Reading a Minibinder Interface, One Mutant at a Time

The target is the molybdopterin synthase catalytic subunit.

Target sequence: MNIMVIVQEADFDSAALLAALRERVGGQAGAIVTFVGYVRDFAPEQATETLYLDHYPGMCERELETIAATARERWDLAGTVIAHRVGALPRGAQIVFVAAASAHRGDAFRGCEYIIDALKTRAPFWKRETLAAGDSFWVEQRQSDADRTQSWDDPGTPTKEHP

Starting binder sequence: MSLEEIVEAFRERYPDKARVKDAFRDEDGYVVIFGAPLDPSKPGEETPNRFLAIFDEDGEFVRFLQIPASSDYRKAAERVLRQLR

The predicted pose of the binder on its target:
Amino acid sequence: MNIMVIVQEADFDSAALLAALRERVGGQAGAIVTFVGYVRDFAPEQATETLYLDHYPGMCERELETIAATARERWDLAGTVIAHRVGALPRGAQIVFVAAASAHRGDAFRGCEYIIDALKTRAPFWKRETLAAGDSFWVEQRQSDADRTQSWDDPGTPTKEHP
Amino acid sequence: MSLEEIVEAFRERYPDKARVKDAFRDEDGYVVIFGAPLDPSKPGEETPNRFLAIFDEDGEFVRFLQIPASSDYRKAAERVLRQLR
């Protein structure tokens, strides 16, 4: 199976994940596109100390696998990796790694972008910010994230590029 | 499969943290609405988001969806169920 989904508290090694994907897809991929997300400040004047990600064991994996399978079929991807952290993440920590492998770079770019947009609104994570000032609160989903995810369902949205 | 069977199966799969708040179905499928306060130190504070677990007319899991707690989750679920066609 050329879909890998990891949900864990421990940090991950992006280079090792990329190498594993390359090994699994071999000559089927002419391109791999990657994305790494990091903990950054909640807002320009509200420095983040910790981002806490709560989850339901197995639930996030199930959704991430669904997202990856959809991306694979839609863009004929040779393989994908999604690694997502949970628990307490300090400022600057890695949150998520996504890789999409394809014969054609256009499909790899779109597959990777779709996976990132979809996981932000579908994967069941509860986000709690703790700011440097000491305040803590649960984060509300942004409408812009929901809009981006819904845009992939519009009739004119690009699908697989043919060679 | 009945709505009650979907809800019970959901609770059995996620017994520790998935607190069902509502559930309904139509001819296209089923939706379970869940979420909970995840910080008991702040009683009375509303959870800012809810999750939908969507199942098709055969009772097979389709996907999750996160929406703001202020959203009309019945309308959101109706929209998602129509997309299952």

Whether a replacement strengthens, weakens or preserves binding is judged here by computation, and the structures are computed models too; nothing has been measured.

1. The starting binder is the first baseline. The first mutant carries three loop replacements: Tyr14 to Val, Lys17 to His and Leu38 to His. What is the predicted consequence for binding? Prediction: Decline. In the baseline, the binder's Tyr14 lies against the target's Met59. The binder's Lys17 forms a salt bridge with the target's Asp54, touches the target's Tyr56 and makes a backbone hydrogen bond to it. The binder's Leu38 rests on the target's Trp138. The model doesn't place this mutant reliably, so its new contacts can't be read. A likely reason is chemical: Val lacks the aromatic ring of Tyr, and His is a less dependable positive charge than Lys opposite an acid. The three replacements arrive together, so none can be singled out. The baseline stays.

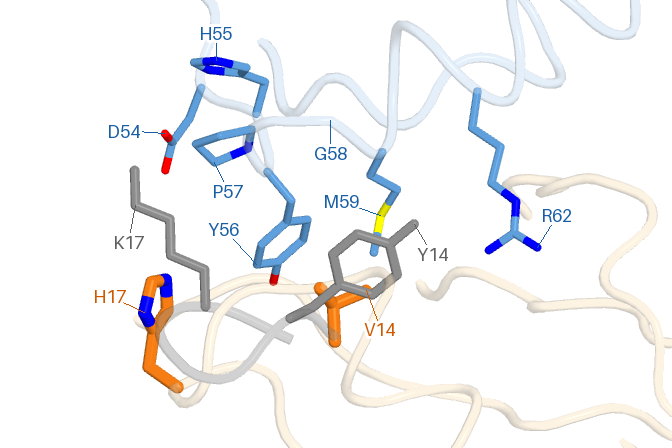
Close-up of Tyr14 to Val and Lys17 to His laid onto the earlier design's pose, with old side chains gray, new ones orange, and target residues Asp54, Tyr56, Met59 and their neighbors blue. The close-ups each come from a single predicted structure, whose polar contacts are dashed; the text follows the consensus of the predictions, so the two can differ.

2. The next mutant makes a single replacement, Leu65 to Gln, in strand 4 of the binder. Is its effect on predicted affinity enhancing, neutral or detrimental? Prediction: Enhancing. Both the old Leu and the new Gln make only slight contact with the target's Thr121 and Arg122. Elsewhere, the binder's Pro68 loses its contact with the target's Glu140. The contacts therefore do little to explain the gain. One inference is that a polar side chain is better suited than a greasy one to these polar neighbors. Gln65 is carried forward, and this mutant becomes the baseline.

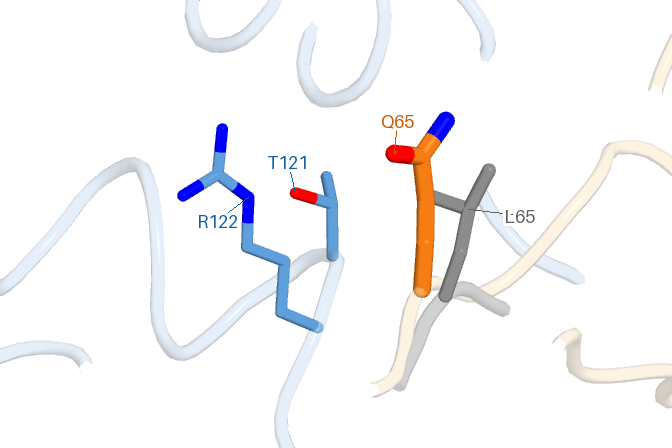
Close-up of Leu65 to Gln beside the target's Thr121 and Arg122.

3. Three replacements come next: Gly35 to Glu and Ala36 to Tyr in a loop, and Phe64 to Gln in strand 4. If they go into the binder, is the complex more or less stable? Prediction: Less stable, by a large margin. In the baseline, the binder's Gly35 lightly touches the target's Tyr56 and Trp126, and the binder's Ala36 sits against the same Trp126. The binder's Phe64 covers the target's Met59, Glu63 and Pro124, while its backbone hydrogen-bonds to Glu63. No dependable pose emerges for the mutant, so the fate of these contacts is unknown. Much larger side chains at two small loop positions may be hard to accommodate, but the trial can't separate that from the change at 64. The baseline stays.

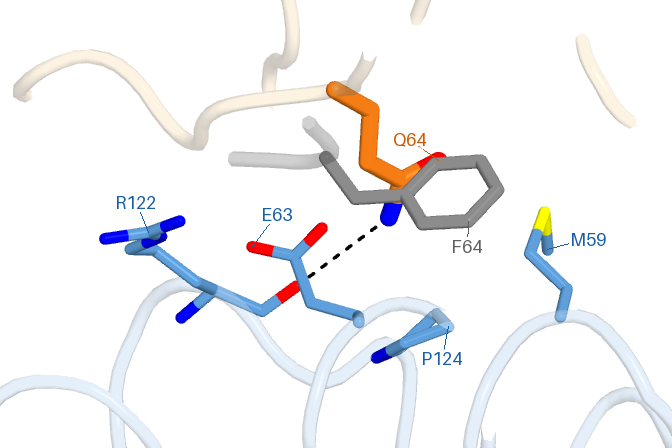
Close-up of Phe64 to Gln near the target's Met59, Glu63, Arg122 and Pro124.

4. This mutant combines Ser41 to Asp and Glu45 to Val, both in loops, with Phe51 to Val in strand 3. Does it bind better or worse than the baseline? Prediction: Better, and by a large margin. Position 41 has no lasting contact with the target before or after. The binder's Glu45 gives up a salt bridge with the target's Arg128 and a hydrogen bond to Trp138; Val45 only grazes Trp138. The binder's Phe51 touches the target's Ala123, Pro124 and Trp126, and the smaller Val51 keeps the last two. Elsewhere, the binder's Phe10 reaches the target's Met59, Tyr14 reaches Gly58 and Asp16 reaches Pro57, while Lys17 loses Tyr56 and Gln66 loses Gln141. Losing a salt bridge would not suggest such a gain, and the contacts don't settle which replacement is responsible. All three are carried forward in the new baseline.

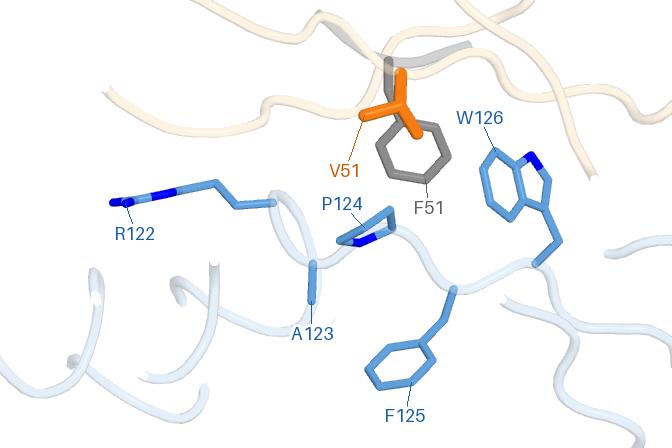
Close-up of Phe51 to Val near the target's Ala123, Pro124 and Trp126.

5. Now Pro37 to Ala, in a loop, is joined by Val51 to Phe in strand 3 and Pro68 to Met in strand 4. Is the combination an upgrade? Prediction: No, a severe downgrade. The binder's Pro37 touches the target's Asp54, Tyr56 and Trp126, and Ala37 holds none of them. Phe51 meets the same Pro124 and Trp126 as Val51 did. Pro68 has no lasting contact in the baseline, and Met68 makes only slight ones with the target's Gln141 and Gln143. The binder's Lys17 gains a salt bridge with Asp54 and a side-chain hydrogen bond to the backbone of His55, and Tyr14 gains Tyr56. Against that, Phe10 loses Met59, Arg13 loses Arg62 and Tyr14 loses Gly58. Ala is probably too small to replace the surface Pro37 offers, though the three changes remain entangled. The baseline stays.

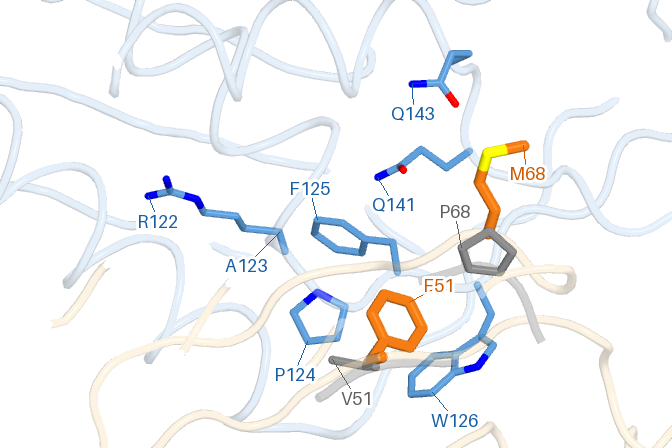
Close-up of Val51 to Phe and Pro68 to Met near the target's Pro124, Trp126, Gln141 and Gln143.

6. Here Pro68 to Met, in strand 4, is tried alone. What is its predicted consequence? Prediction: Decline. Pro68 has no lasting target contact in the baseline, whereas Met68 lies against the target's Glu140 and Gln141. The binder's Asn49 loses its own contact with Glu140. A new contact is evidently not a gain in itself; a greasy side chain is probably a poor match for an acid and an amide. The baseline keeps Pro68.

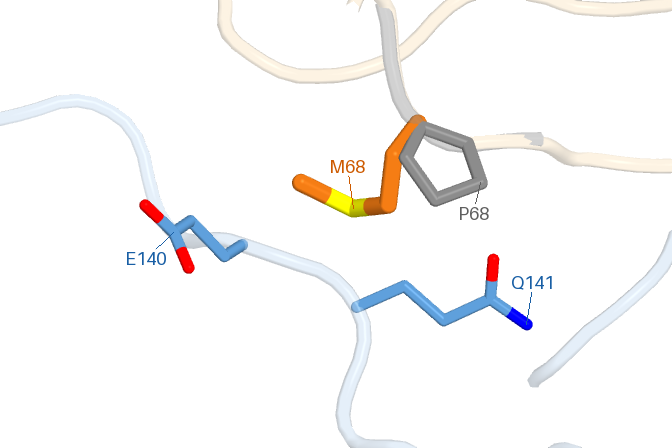
Close-up of Pro68 to Met beside the target's Glu140 and Gln141.

7. The next mutant joins Pro37 to Ala and Pro68 to Met with Ala69 to Lys, in the loop just after strand 4. Is the effect on predicted affinity enhancing, neutral or detrimental? Prediction: Detrimental, strongly so. In the baseline, the binder's Pro37 covers the target's Asp54, Tyr56 and Trp126, while positions 68 and 69 have no lasting contact. The mutant's pose is too uncertain to show what replaces them. Loss of Pro37's surface is a plausible cause, but this combination can't prove it or reveal what Lys69 does. The baseline stays.

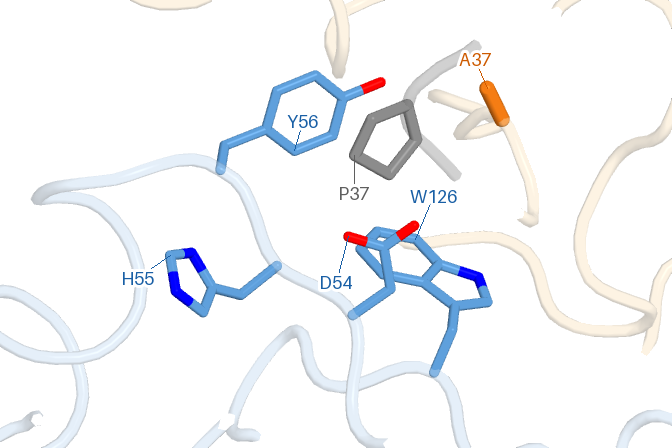
Close-up of Pro37 to Ala laid onto the earlier design's pose, near the target's Asp54, His55, Tyr56 and Trp126.

8. Pro37 to Ala now stands alone. Does it make the complex more or less stable? Prediction: Less stable, by a large margin. The binder's residue 37 loses the target's Asp54, Tyr56 and Trp126 altogether. Some contacts appear in exchange: Lys17 forms a salt bridge with Asp54 and touches Tyr56, and the backbone of Gln66 hydrogen-bonds to Gln141. Others vanish: Arg13 no longer lies against the target's Arg62, and Tyr14 loses Gly58 and its hydrogen bond to Arg62. The likeliest reading is that Ala is too small to do Pro's work here, and that a new salt bridge doesn't make up for it. The baseline keeps Pro37.

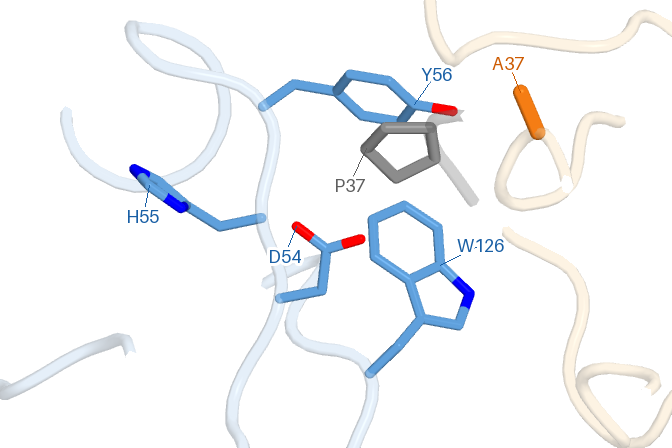
Close-up of Pro37 to Ala near the target's Asp54, His55, Tyr56 and Trp126.

9. Three replacements follow: Ala36 to Val and Val45 to Glu in loops, and Gln66 to Asn in strand 4. Does this mutant bind better or worse than the baseline? Prediction: Worse, by a large margin. The binder's Ala36 touches the target's Trp126 and makes a backbone hydrogen bond to Tyr56. Val45 only skims Trp138, and Glu45 restores the starting residue. Gln66 does more: its side chain hydrogen-bonds to the backbone of the target's Lys120 and Ala123, its backbone pairs with that of Thr121, and it lies against Thr121 and Arg122. The mutant has no trustworthy pose. Asn keeps the amide of Gln on a shorter side chain, so it may not reach the same partners, but the blame can't be assigned. The baseline stays.

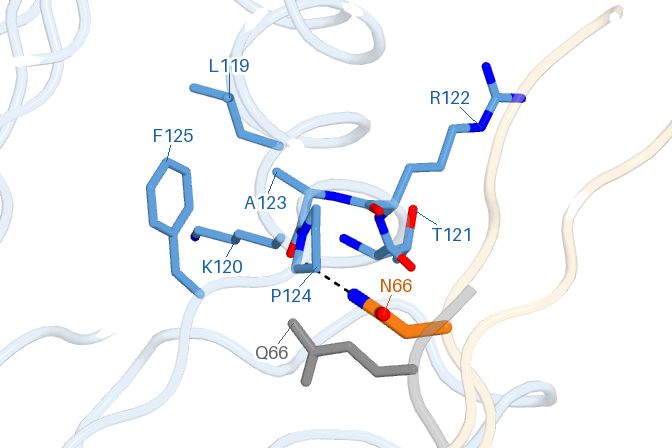
Close-up of Gln66 to Asn near the target's Lys120, Thr121, Arg122 and Ala123.

10. A single loop replacement comes next, Asp16 to Leu. Is it an upgrade? Prediction: No, a downgrade. The binder's Asp16 touches the target's Tyr56 and Pro57, and Leu16 has no lasting contact. Farther away, Thr47 loses the target's Trp138 and Pro48 loses Glu140. Leu swaps a charge for a greasy side chain that finds no partner on the target, which probably contributes. The baseline keeps Asp16.

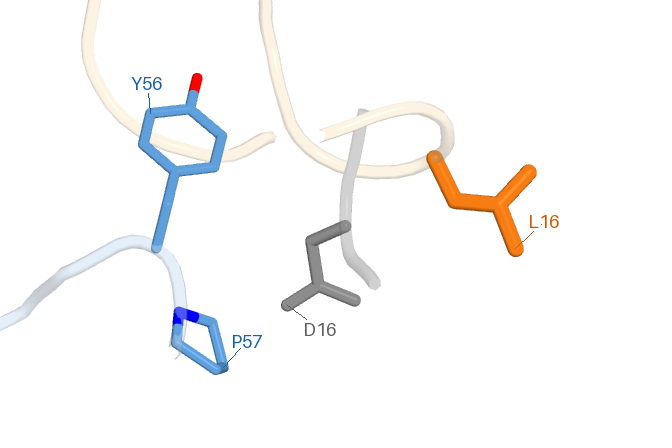
Close-up of Asp16 to Leu near the target's Tyr56 and Pro57.

11. In strand 2 of the binder, Phe34 to Met is tried alone. What is the predicted consequence? Prediction: Decline, and a large one. Phe34 lies against the target's Tyr56, Met59 and Trp126; in the mutant the binder shifts and Met34 keeps none of them. The binder's Tyr14 gains Tyr56 and a side-chain hydrogen bond to the backbone of Pro57 but loses Gly58, and Lys17 gains a salt bridge with Asp54. Arg13 moves away from the target's Arg62. Met is greasy too, so the missing aromatic ring is the likelier problem. The baseline keeps Phe34.

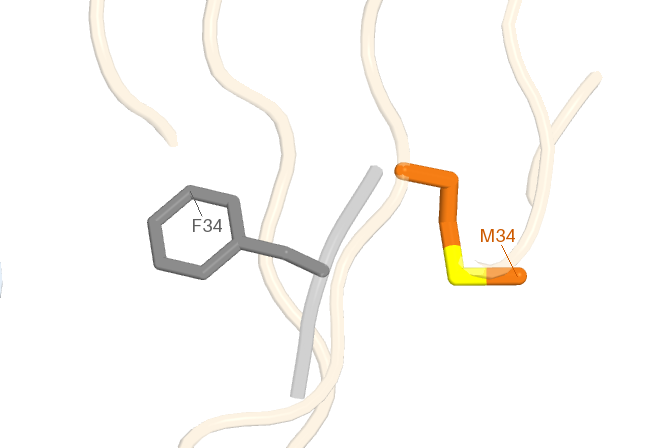
Close-up of Phe34 to Met with the old binder laid onto the new pose; no target residue is close enough to be drawn.

12. The next replacement is Arg63 to Ser, in strand 4. Is it enhancing, neutral or detrimental to predicted affinity? Prediction: Detrimental, strongly. The binder's Arg63 lies along the target's Arg122 although both are positive. Ser63 loses that contact and only brushes the target's Glu63. Three hydrogen bonds also go: Tyr14 to Arg62, and the side chains of Gln65 and Gln66 to the backbone of Thr121 and Lys120. Ser is probably too small to supply the surface of Arg, which seems to matter more than the like charges. The baseline keeps Arg63.

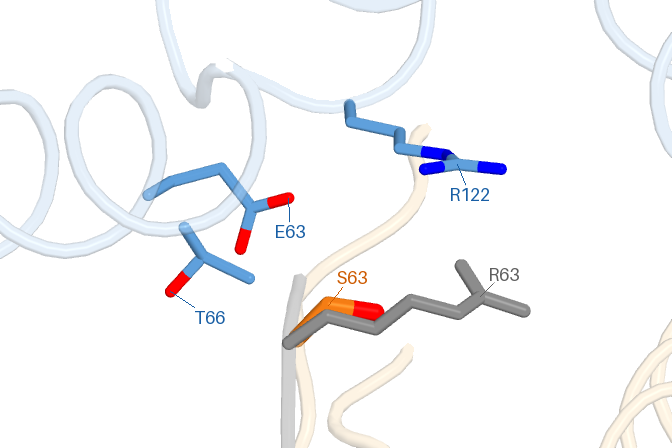
Close-up of Arg63 to Ser near the target's Glu63, Thr66 and Arg122.

13. Pro68 changes again, this time to Glu. Is the complex more or less stable? Prediction: Less stable, by a large margin. Glu68 comes close to the target's Glu140, placing two negative charges near each other. The binder's Asn49 loses its contact with Glu140 and its side-chain hydrogen bonds to the backbone of Val139 and Gln141. Charge repulsion is the likely reason. The baseline keeps Pro68.

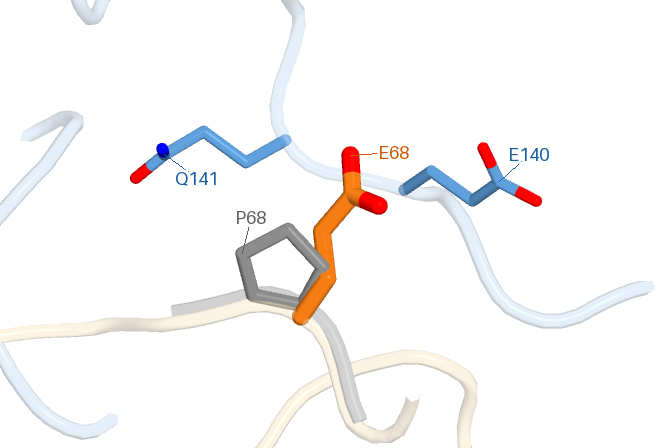
Close-up of Pro68 to Glu beside the target's Glu140 and Gln141.

14. This mutant adds Leu3 to Val, in helix 1, to Pro37 to Ala and Pro68 to Met. Does it bind better or worse than the baseline? Prediction: Worse, by a large margin. Leu3 and Pro68 have no lasting target contact in the baseline, while Pro37 touches the target's Asp54, Tyr56 and Trp126. The mutant's pose is again unreliable. The result agrees with the large loss from Pro37 to Ala alone, but leaves the effect of Val3 unknown. The baseline stays.

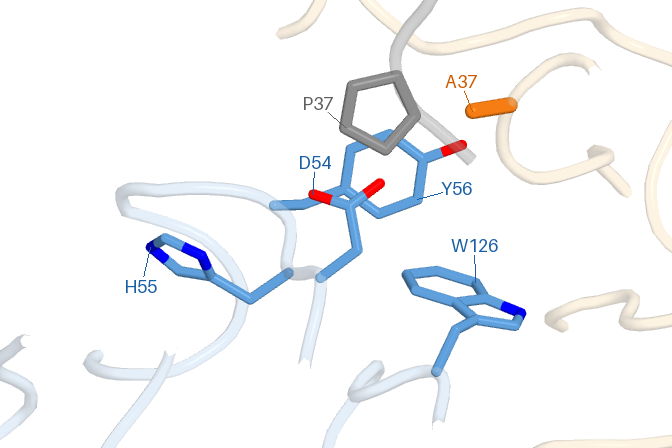
Close-up of Pro37 to Ala near the target's Asp54, His55, Tyr56 and Trp126.

15. The last mutant makes one replacement in strand 4, Phe64 to Ala. Is it an upgrade? Prediction: No, more of a sidegrade. Ala64 keeps its backbone hydrogen bond to the target's Glu63 and still touches that residue, but loses Met59 and Pro124. Meanwhile, the binder's Phe10 and Tyr14 both reach Tyr56, and Tyr14's side chain hydrogen-bonds to the backbone of Pro57. Tyr14 loses Gly58, and Arg13 leaves Arg62. The new contacts may offset the lost aromatic surface. With no predicted gain, the baseline keeps Phe64.

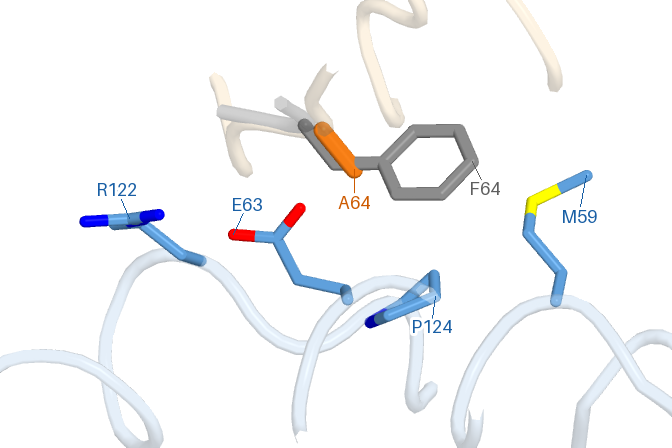
Close-up of Phe64 to Ala near the target's Met59, Glu63, Arg122 and Pro124.

The overall best is the mutant from trial 4, which carries Gln65, Asp41, Val45 and Val51 and is predicted to bind far better than the starting binder.

Final binder sequence: MSLEEIVEAFRERYPDKARVKDAFRDEDGYVVIFGAPLDPDKPGVETPNRVLAIFDEDGEFVRFQQIPASSDYRKAAERVLRQLR

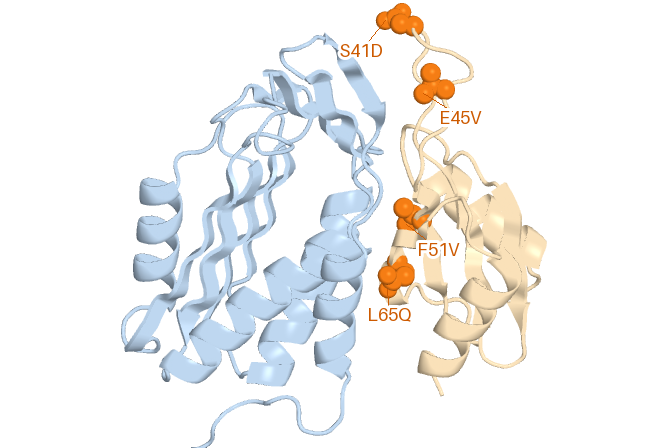
The whole final complex, with the target pale blue, the binder pale orange, and the side chains that differ from the start shown as orange spheres.

What does this target want from a binder? The predictions most clearly favor keeping Phe34, Pro37 and Arg63. Phe34 supplies an aromatic face to the target's Tyr56, Met59 and Trp126, and Met is no substitute. Pro37 covers Asp54, Tyr56 and Trp126, where Ala falls short. Arg63 offers a long side chain to Arg122, where Ser does not. Asp16 is also worth keeping in preference to Leu.

At the strand 4 edge, Gln65 is favored over Leu. Position 68 is best left as Pro: Met is predicted to be worse and Glu much worse, so greasy or acidic side chains near the target's Glu140 are best avoided. Phe64 tolerates Ala, while Gln there remains untested by itself.

Other lessons are looser. Asp41, Val45 and Val51 help as a set, with no way to divide the credit. Gln66 and Asn49 make hydrogen bonds worth preserving, but Gln66 to Asn was tried only in company and Asn49 was never changed. Changes at Tyr14, Lys17 and Leu38 were tried only together, and those at Gly35 and Ala36 only within larger sets, so caution is the fairest advice. Finally, a salt bridge from Lys17 to Asp54 appears in several weaker mutants, so the predictions don't favor buying it at the expense of Phe34 or Pro37.